Engineer: The target is an SCP domain-containing protein from Halalkalibacillus sediminis: MSKDFSDYVVNENYTHVGVGYEEGGEYGHYWTVYFIEHQPEENIQSFEKEVFHLVNERREEHGLEPLKYDFELANVAREKSRDMRDSEYFAHESPNYGPPHEMINQFDIPNSGSAENIAAGQRTPEEVMEGWMNSDGHRANILHEDLTHIGVGYTQGGPYRTYWTQMFVRR

The starting design is a 74-residue minibinder: MSLDEYFESDDPDEVLREIQENGGDYIIQASEYRFEDDEKDEWIYITEVYVTDKDGEELFRYTGTRREPKKKKR

A model of the two together, with the target as the first chain:
Amino acid sequence: MSKDFSDYVVNENYTHVGVGYEEGGEYGHYWTVYFIEHQPEENIQSFEKEVFHLVNERREEHGLEPLKYDFELANVAREKSRDMRDSEYFAHESPNYGPPHEMINQFDIPNSGSAENIAAGQRTPEEVMEGWMNSDGHRANILHEDLTHIGVGYTQGGPYRTYWTQMFVRR
Amino acid sequence: MSLDEYFESDDPDEVLREIQENGGDYIIQASEYRFEDDEKDEWIYITEVYVTDKDGEELFRYTGTRREPKKKKR
């Protein structure tokens, strides 16, 4: 599948901007090598973006409007993943921020309702999305017609090696 | 199903704590959805917790619903 290089324009803090290029061309391996040398932040954001794309793929299959990506909500979701990693817990209620709706409100994210899916241990976006879609409650959040925005947070480390957060709001 | 016999508690927070304390290679996921009940001035929470081993074998599943008054959030 070819990718639009605009997916890379919003790279935060990345020290080099990669050349936009469709997969499958003769430059495919060059693109990969270039990112490997500057990889930590790019790999995290790439996984977060892929989870977002997979969510909207599933929503389209069910006749739902796509969710809009909210970068401020994604910052909150990433902080939740880091909070679980660094404080070594796995729960919706954070010892530092409280339950998800309180955390979302503390970061001034406008909403009239919210949802959260969390996971730990999965190695790829495809693995975590499969797990979530095979669970009625997690799937219901992903396919909820009243939610309008999503942010995704991914981090590595801690007891489970990976932590994943989807935060959803109705706006 | 006898998932309660696998863990001492059916409280998902206690199960997750027990799993963390004992270590091991678990795959875990949890969801929470919060929405308004238009008629009662309440928040409704729907939660699910799901735990498997590395091979995908289910070890624990919880689904629950709870309600809180919105006044609690002055």
């Amino acid at each position: 599948m070819s990718k639009d290089f605009s997916d890379y324009v919003v790279n935060e803090n990345y020290t080099h901007v990669g050349v936009g290029y469709e997969e499958g061309g003769e430059y495919g391996h060059y693109w990969t090598v270039y990112f490997i040398e500057h990889q930590p932040e790019e790999n995290i954001q790439s996984f977060e973006k892929e989870v977002f794309h997979l969510v909207n793929e599933r929503r389209e299959e069910h006749g739902l409007e796509p969710l809009k990506y909210d970068f401020e909500l994604a910052n909150v979701a990433r902080e939740k993943s880091r909070d679980m990693r660094d404080s070594e817990y796995f729960a919706h209620e954070s010892p530092n921020y409280g339950p998800p709706h309180e955390m979302i409100n503390q970061f001034d994210i406008p909403n009239s309702g919210s949802a959260e899916n969390i996971a730990a241990g999965q190695r790829t976006p495809e693995e975590v999305m499969e797990g979530w879609m095979n669970s009625d409650g997690h799937r219901a959040n992903i396919l909820h017609e009243d939610l309008t925005h999503i942010g995704v947070g991914y981090t590595q480390g801690g007891p489970y090696r990976t932590y994943w957060t989807q935060m959803f709001v109705r706006r | 199903m006898s998932l309660d016999e696998y863990f001492e508690s059916d409280d998902p927070d206690e199960v997750l704590r027990e799993i963390q304390e004992n270590g091991g290679d678990y795959i875990i996921q949890a969801s929470e959805y919060r929405f308004e009940d238009d008629e009662k001035d309440e928040w409704i929470y729907i939660t699910e917790v799901y735990v498997t081993d590395k091979d995908g074998e289910e070890l624990f599943r919880y689904t629950g619903t709870r309600r809180e008054p919105k006044k609690k959030k002055r």

Where do they meet?

Analyst: The binder's first strand runs along a target strand, with binder residues 28, 30, 32 and 34 forming backbone hydrogen bonds to the target's Ala120, Ile118, Glu116 and Ser114. On one face, its side chains meet target residues including Phe90, His92 and His101; on the other, Gln122, Trp132, His138 and His144. All structures and binding effects here are computed, and would need experiments to confirm them.

Engineer: Is the first substitution, I27Y, predicted to strengthen or weaken binding?

Analyst: It is predicted to strengthen it, and the variant becomes the current lead. Ile27 touches only the target's Gln122. Tyr27 keeps that contact, reaches Gly121 and Glu127, and hydrogen bonds to the glutamate. A long ring with a polar tip seems to suit this polar patch.

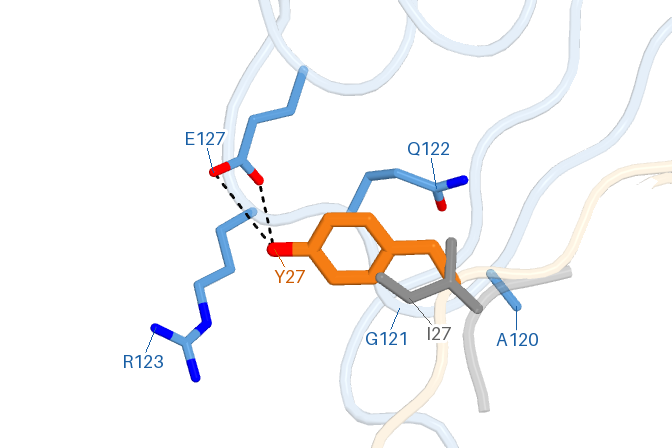
I27Y near target Gly121, Gln122 and Glu127, with the old side chain gray, the new one orange and target residues blue. Throughout, dashed lines are the polar contacts of just the one model drawn; some don't hold up in repeat predictions, and the text doesn't count them.

Engineer: Sort E32I into one of three bins: stronger binder, weaker binder, or no change.

Analyst: Stronger binder, by prediction, so it is kept. Ile32 retains the backbone hydrogen bonds and the contact with target His92, while leaning on Glu116 instead of Pro100. Removing a negative charge near Glu116 may help, as may isoleucine's preference for strands.

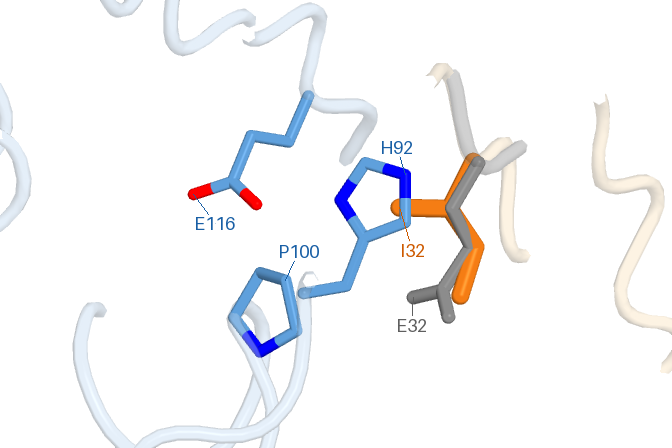
E32I with target His92, Pro100 and Glu116.

Engineer: Do Y27R and A30G together make a better or a worse binder?

Analyst: A worse one in the predictions, so neither is kept. Arg27 forms a salt bridge with target Glu127 but sits near the like-charged Arg123. Gly30 loses alanine's packing against target Phe90, His92 and Ile118. This round alone cannot separate their effects.

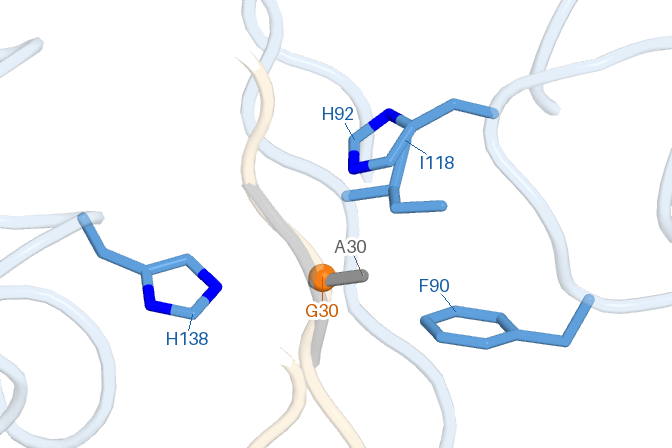
A30G with target Phe90, His92, Ile118 and His138.

Engineer: Classify A30G alone as affinity-enhancing, affinity-reducing, or neutral.

Analyst: Strongly affinity-reducing, as computed, and the lead stands. Backbone bonds to target Ile118 and His138 survive, but the methyl group nestled among Phe90, His92 and Ile118 is gone. Glycine may also loosen the strand. The previous loss therefore needs no contribution from Arg27.

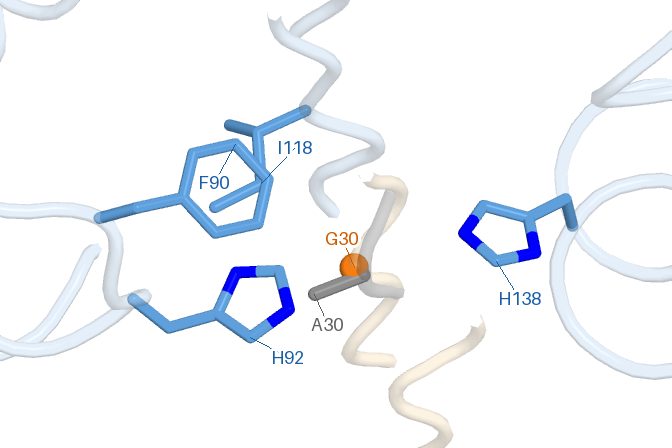
A30G beside target Phe90, His92 and Ile118.

Engineer: Should Q29M strengthen or weaken binding?

Analyst: It is expected to strengthen it, and joins the lead. Met29 touches the same target residues as glutamine, Ala119, Gly131, Trp132 and His138, while giving up a hydrogen bond to the Gly131 backbone. This largely nonpolar pocket apparently values a flexible hydrophobic chain above that bond.

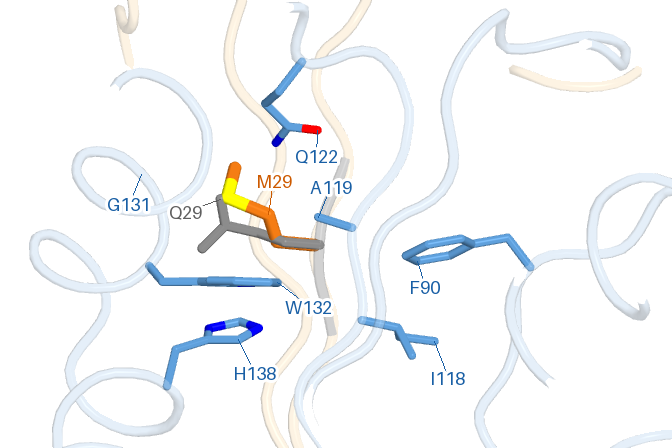
Q29M among target Ala119, Gly131, Trp132 and His138.

Engineer: Which bin takes S31D: stronger, weaker, or no change?

Analyst: Much weaker in the model, so it is dropped. Ser31 rests against target His138, and its backbone bonds to His92 and His138. The aspartate variant cannot be placed reliably, leaving its contacts unknown. A larger, charged group may be hard to fit here.

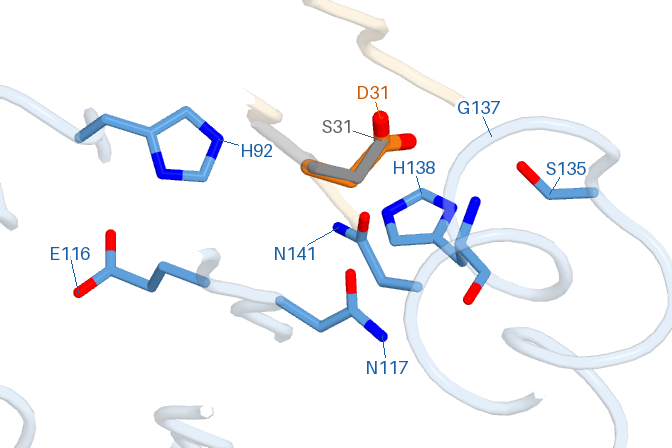
S31D with target His92, Glu116 and His138.

Engineer: Does Y33N leave the binder better or worse?

Analyst: Predicted to be worse, so tyrosine stays. Tyr33 lies against target Ala115 and His144 and hydrogen bonds to the histidine. Asn33 trades all that for a hydrogen bond to target Asn141, which probably cannot replace the ring's broad contact.

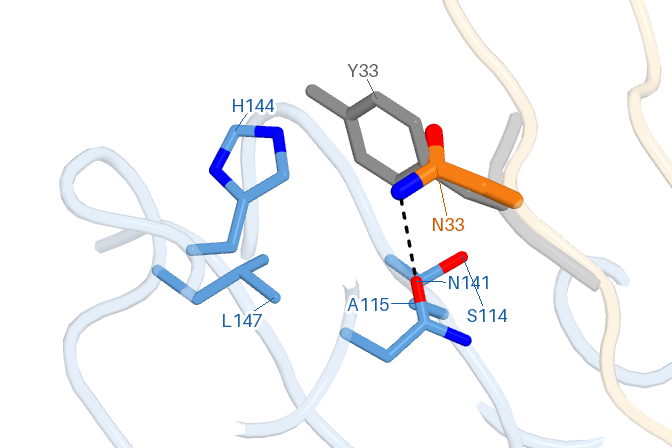
Y33N with target Ala115, Asn141 and His144.

Engineer: Is I32R affinity-enhancing, affinity-reducing, or neutral?

Analyst: Predicted affinity falls sharply, and Ile32 remains. Arginine still touches target His92 and pairs with the Glu116 backbone, but loses the packing against Glu116 and the backbone bonds to His92 and Asn141. No salt bridge appears despite the nearby glutamate. The long charged chain may unsettle the strand.

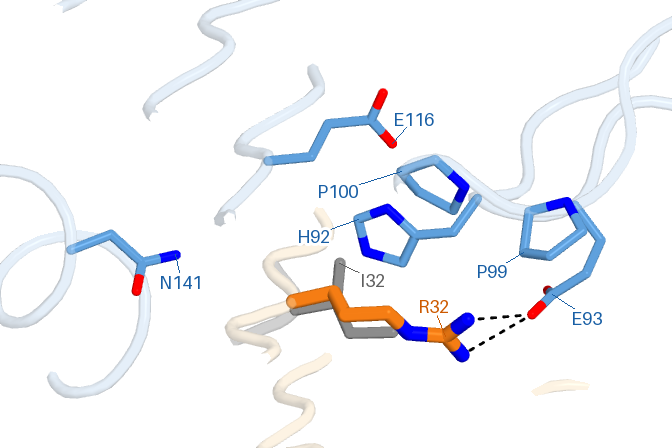
I32R with target His92, Glu116 and Asn141.

Engineer: Would A30I with Y33F strengthen or weaken binding?

Analyst: The pair is predicted to weaken it greatly and is discarded. Ile30 keeps alanine's contacts, but binder Leu16 parts from target Phe90, and binder Ile28 stops packing against target Ala120. Phe33 loses the hydrogen bond to target His144 while adding contact with Asn141 and Leu147. Crowding at position 30 is plausible, though neither substitution is isolated.

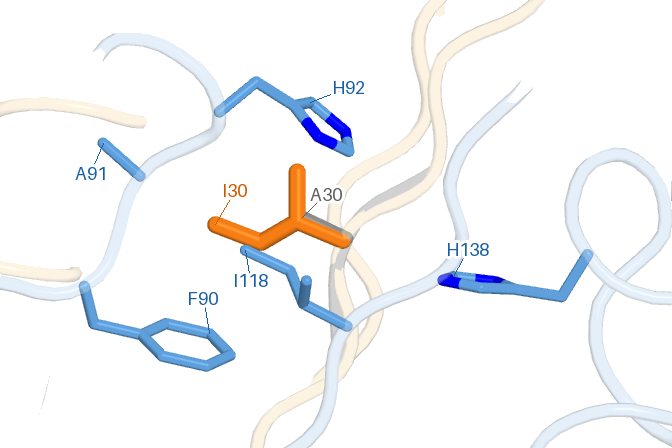
A30I with target Phe90, His92 and Ile118.

Engineer: Now that the lead carries Met29, does A30G sort as stronger, weaker, or unchanged?

Analyst: Far weaker again, by prediction, so Ala30 stays. Glycine preserves the backbone bonds but gives up the packing against target Phe90, His92 and Ile118. The neighboring methionine does not make up for it.

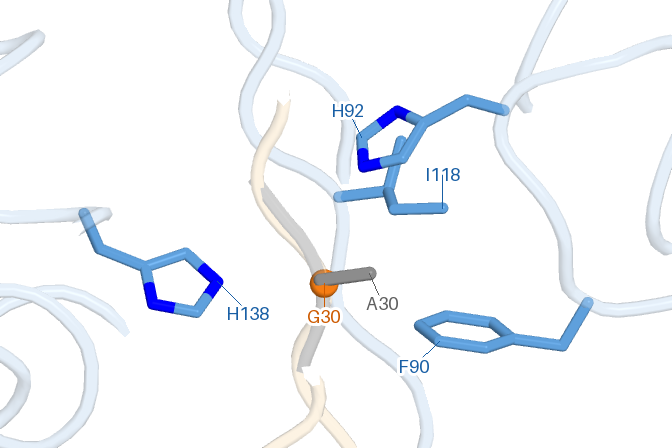
A30G alongside target Phe90, His92, Ile118 and His138.

Engineer: Does S31T give a better or a worse binder?

Analyst: A much worse one, as modelled, and it is not kept. Thr31 retains serine's contacts and adds hydrogen bonds to target Asn117, Asn141 and the Glu116 backbone, plus packing against Asn117 and Gly137. Those contacts do not explain the loss. With the aspartate result, it suggests little room beyond serine.

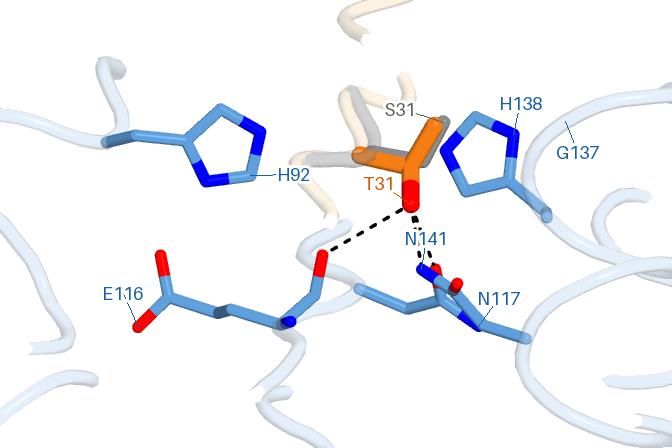
S31T with target Glu116, Asn117, His138 and Asn141.

Engineer: How would you classify I32F: enhancing, reducing, or neutral?

Analyst: It greatly reduces computed affinity, leaving the lead unchanged. Phe32 keeps the backbone bonds and touches target His92, but shifts its packing from Glu116 to Pro100, resembling the original glutamate. Binder Lys54 also comes near the like-charged target Arg123. Across these variants, compact, branched isoleucine seems to fit best.

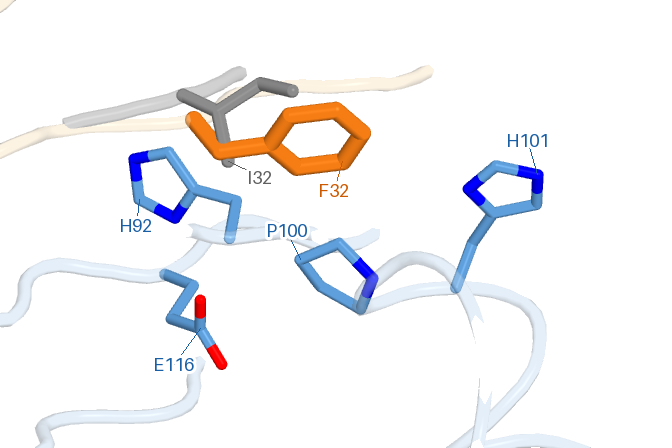
I32F with target His92, Pro100 and Glu116.

Engineer: Are I28Y and R61Q together expected to strengthen or weaken binding?

Analyst: Expected to weaken it, so both are dropped. Tyr28 meets target Phe90, Ala120 and Tyr160 as isoleucine does, though binder Met29 loses touch with target Ala119. On the binder's third strand, Arg61 only grazes target Asn134, Ser135 and Asp136, and Gln61 makes no lasting contact. Either substitution could be responsible.

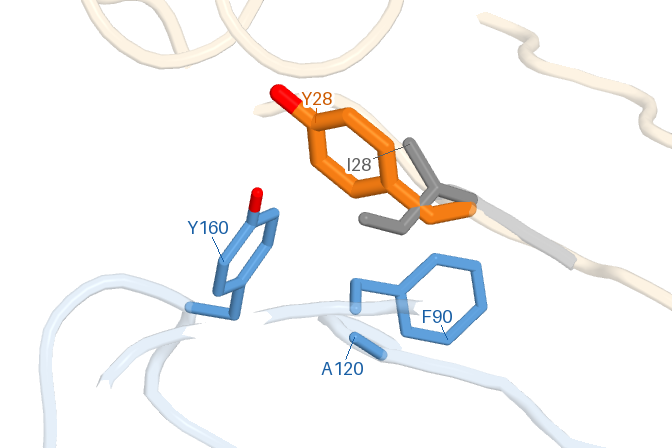
I28Y with target Phe90, Ala120 and Tyr160.

Engineer: Sort E18Q plus R34M: stronger, weaker, or no change.

Analyst: Stronger in the predictions, and both enter the lead. Position 18, in the binder's helix, has no stable target contact either way. Arg34's side chain meets target His101, whereas Met34 also lies against Pro100, Ser114 and Ala115. Binder Trp43 gains contact with His101 and binder Tyr45 hydrogen bonds to it, although Tyr33 loses its Ala115 contact and His144 hydrogen bond. Methionine's nonpolar packing is a plausible cause, but the pair shares the credit.

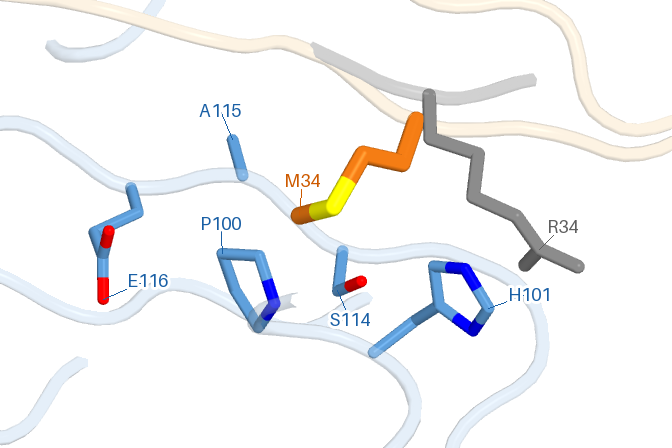
R34M with target Pro100, His101, Ser114 and Ala115.

Engineer: Is the binder better or worse with I28W?

Analyst: Far worse, according to the model, so Ile28 stays. Tryptophan still touches target Phe90 and Tyr160 and keeps the backbone bond to Ala120, but no longer packs against that alanine. Binder Leu16 also loses Phe90. The bulky ring probably disturbs a closely fitted cluster.

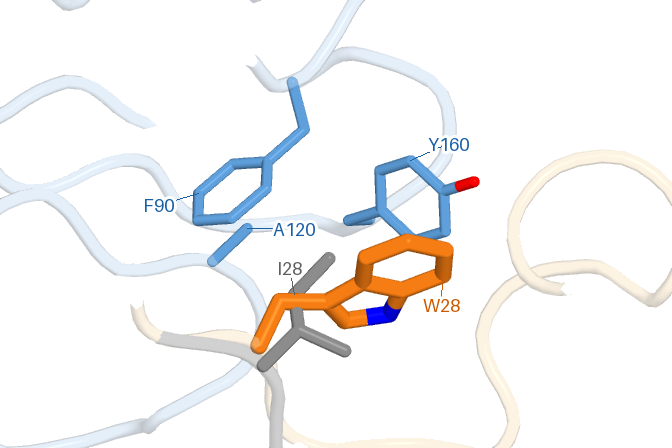
I28W with target Phe90, Ala120 and Tyr160.

Engineer: Does Y33L count as affinity-enhancing, affinity-reducing, or neutral?

Analyst: Predicted to be strongly affinity-reducing, and it is set aside. Tyr33 now touches only target His144; leucine touches that and Ala115. Elsewhere, binder Tyr45 loses its bond to target His101, and binder Tyr50 leaves target Asn134. The local contacts explain little, but together with Y33N this hints that His144 favors an aromatic partner.

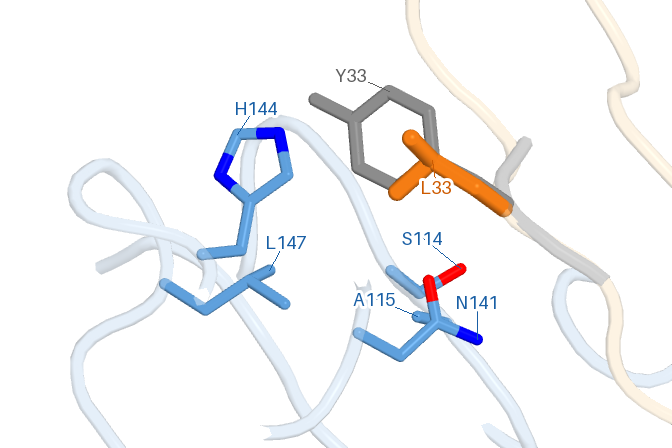
Y33L with target Ala115 and His144.

Engineer: Is Y27H predicted to strengthen or weaken binding?

Analyst: Predicted to weaken it greatly, so Tyr27 remains. Histidine touches only target Gln122, losing Gly121 and Glu127, hydrogen bond included. Its shorter side chain presumably cannot span the patch.

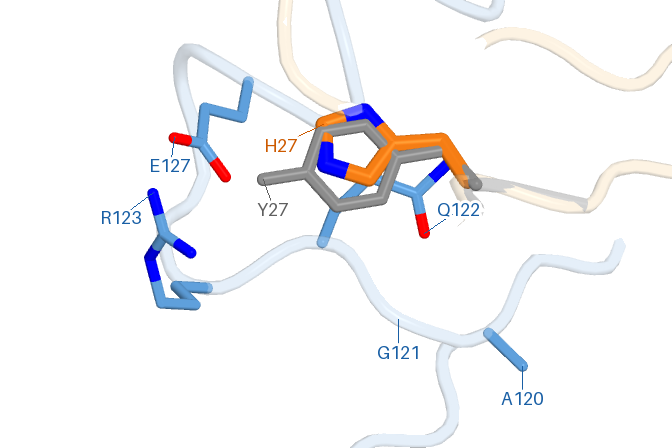
Y27H with target Gly121, Gln122 and Glu127.

Engineer: Which design comes out best overall?

Analyst: The one carrying E18Q, I27Y, Q29M, E32I and R34M. It is predicted to bind far better than the start, with a confidently modelled interface.

Its sequence is: MSLDEYFESDDPDEVLRQIQENGGDYYIMASIYMFEDDEKDEWIYITEVYVTDKDGEELFRYTGTRREPKKKKR

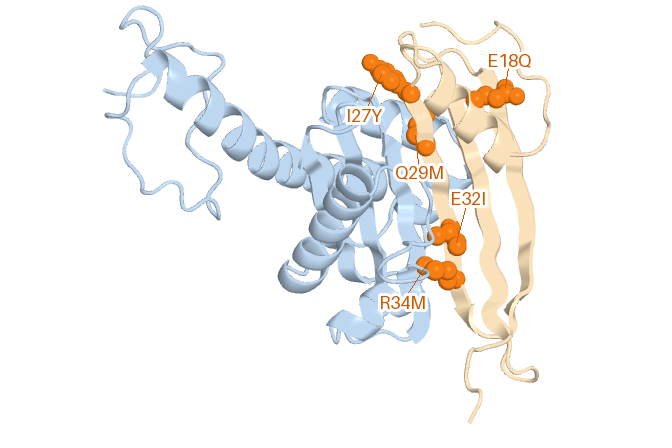
The final complex, with the target pale blue, the binder pale orange and side chains that differ from the start as orange spheres.

Engineer: What does this target want from a binder?

Analyst: The predictions favor a strand, binder positions 27 to 34, that pairs with the target's backbone and presents closely sized side chains. One face is nonpolar: Ile28 against target Phe90 and Tyr160, little Ala30 against Phe90, His92 and Ile118, Ile32 against His92 and Glu116, and probably Met34 against Pro100 and His101.

On the other face, they favor Tyr27 reaching target Glu127, hydrophobic Met29 beside Trp132, small Ser31 beside His138 and aromatic Tyr33 beside His144. Around the strand, binder Trp43 and Tyr45 meet target His101, binder Glu48 and Tyr50 meet target Ser135, and binder Arg61 and Lys71 form salt bridges with target Asp136 and Glu102.

They disfavor histidine at 27, tryptophan at 28, glycine at 30, aspartate or threonine at 31, charged or aromatic residues at 32, and asparagine or leucine at 33. Extra bulk or hydrogen bonds alone do not ensure better predicted binding; each side chain has to suit the space it occupies.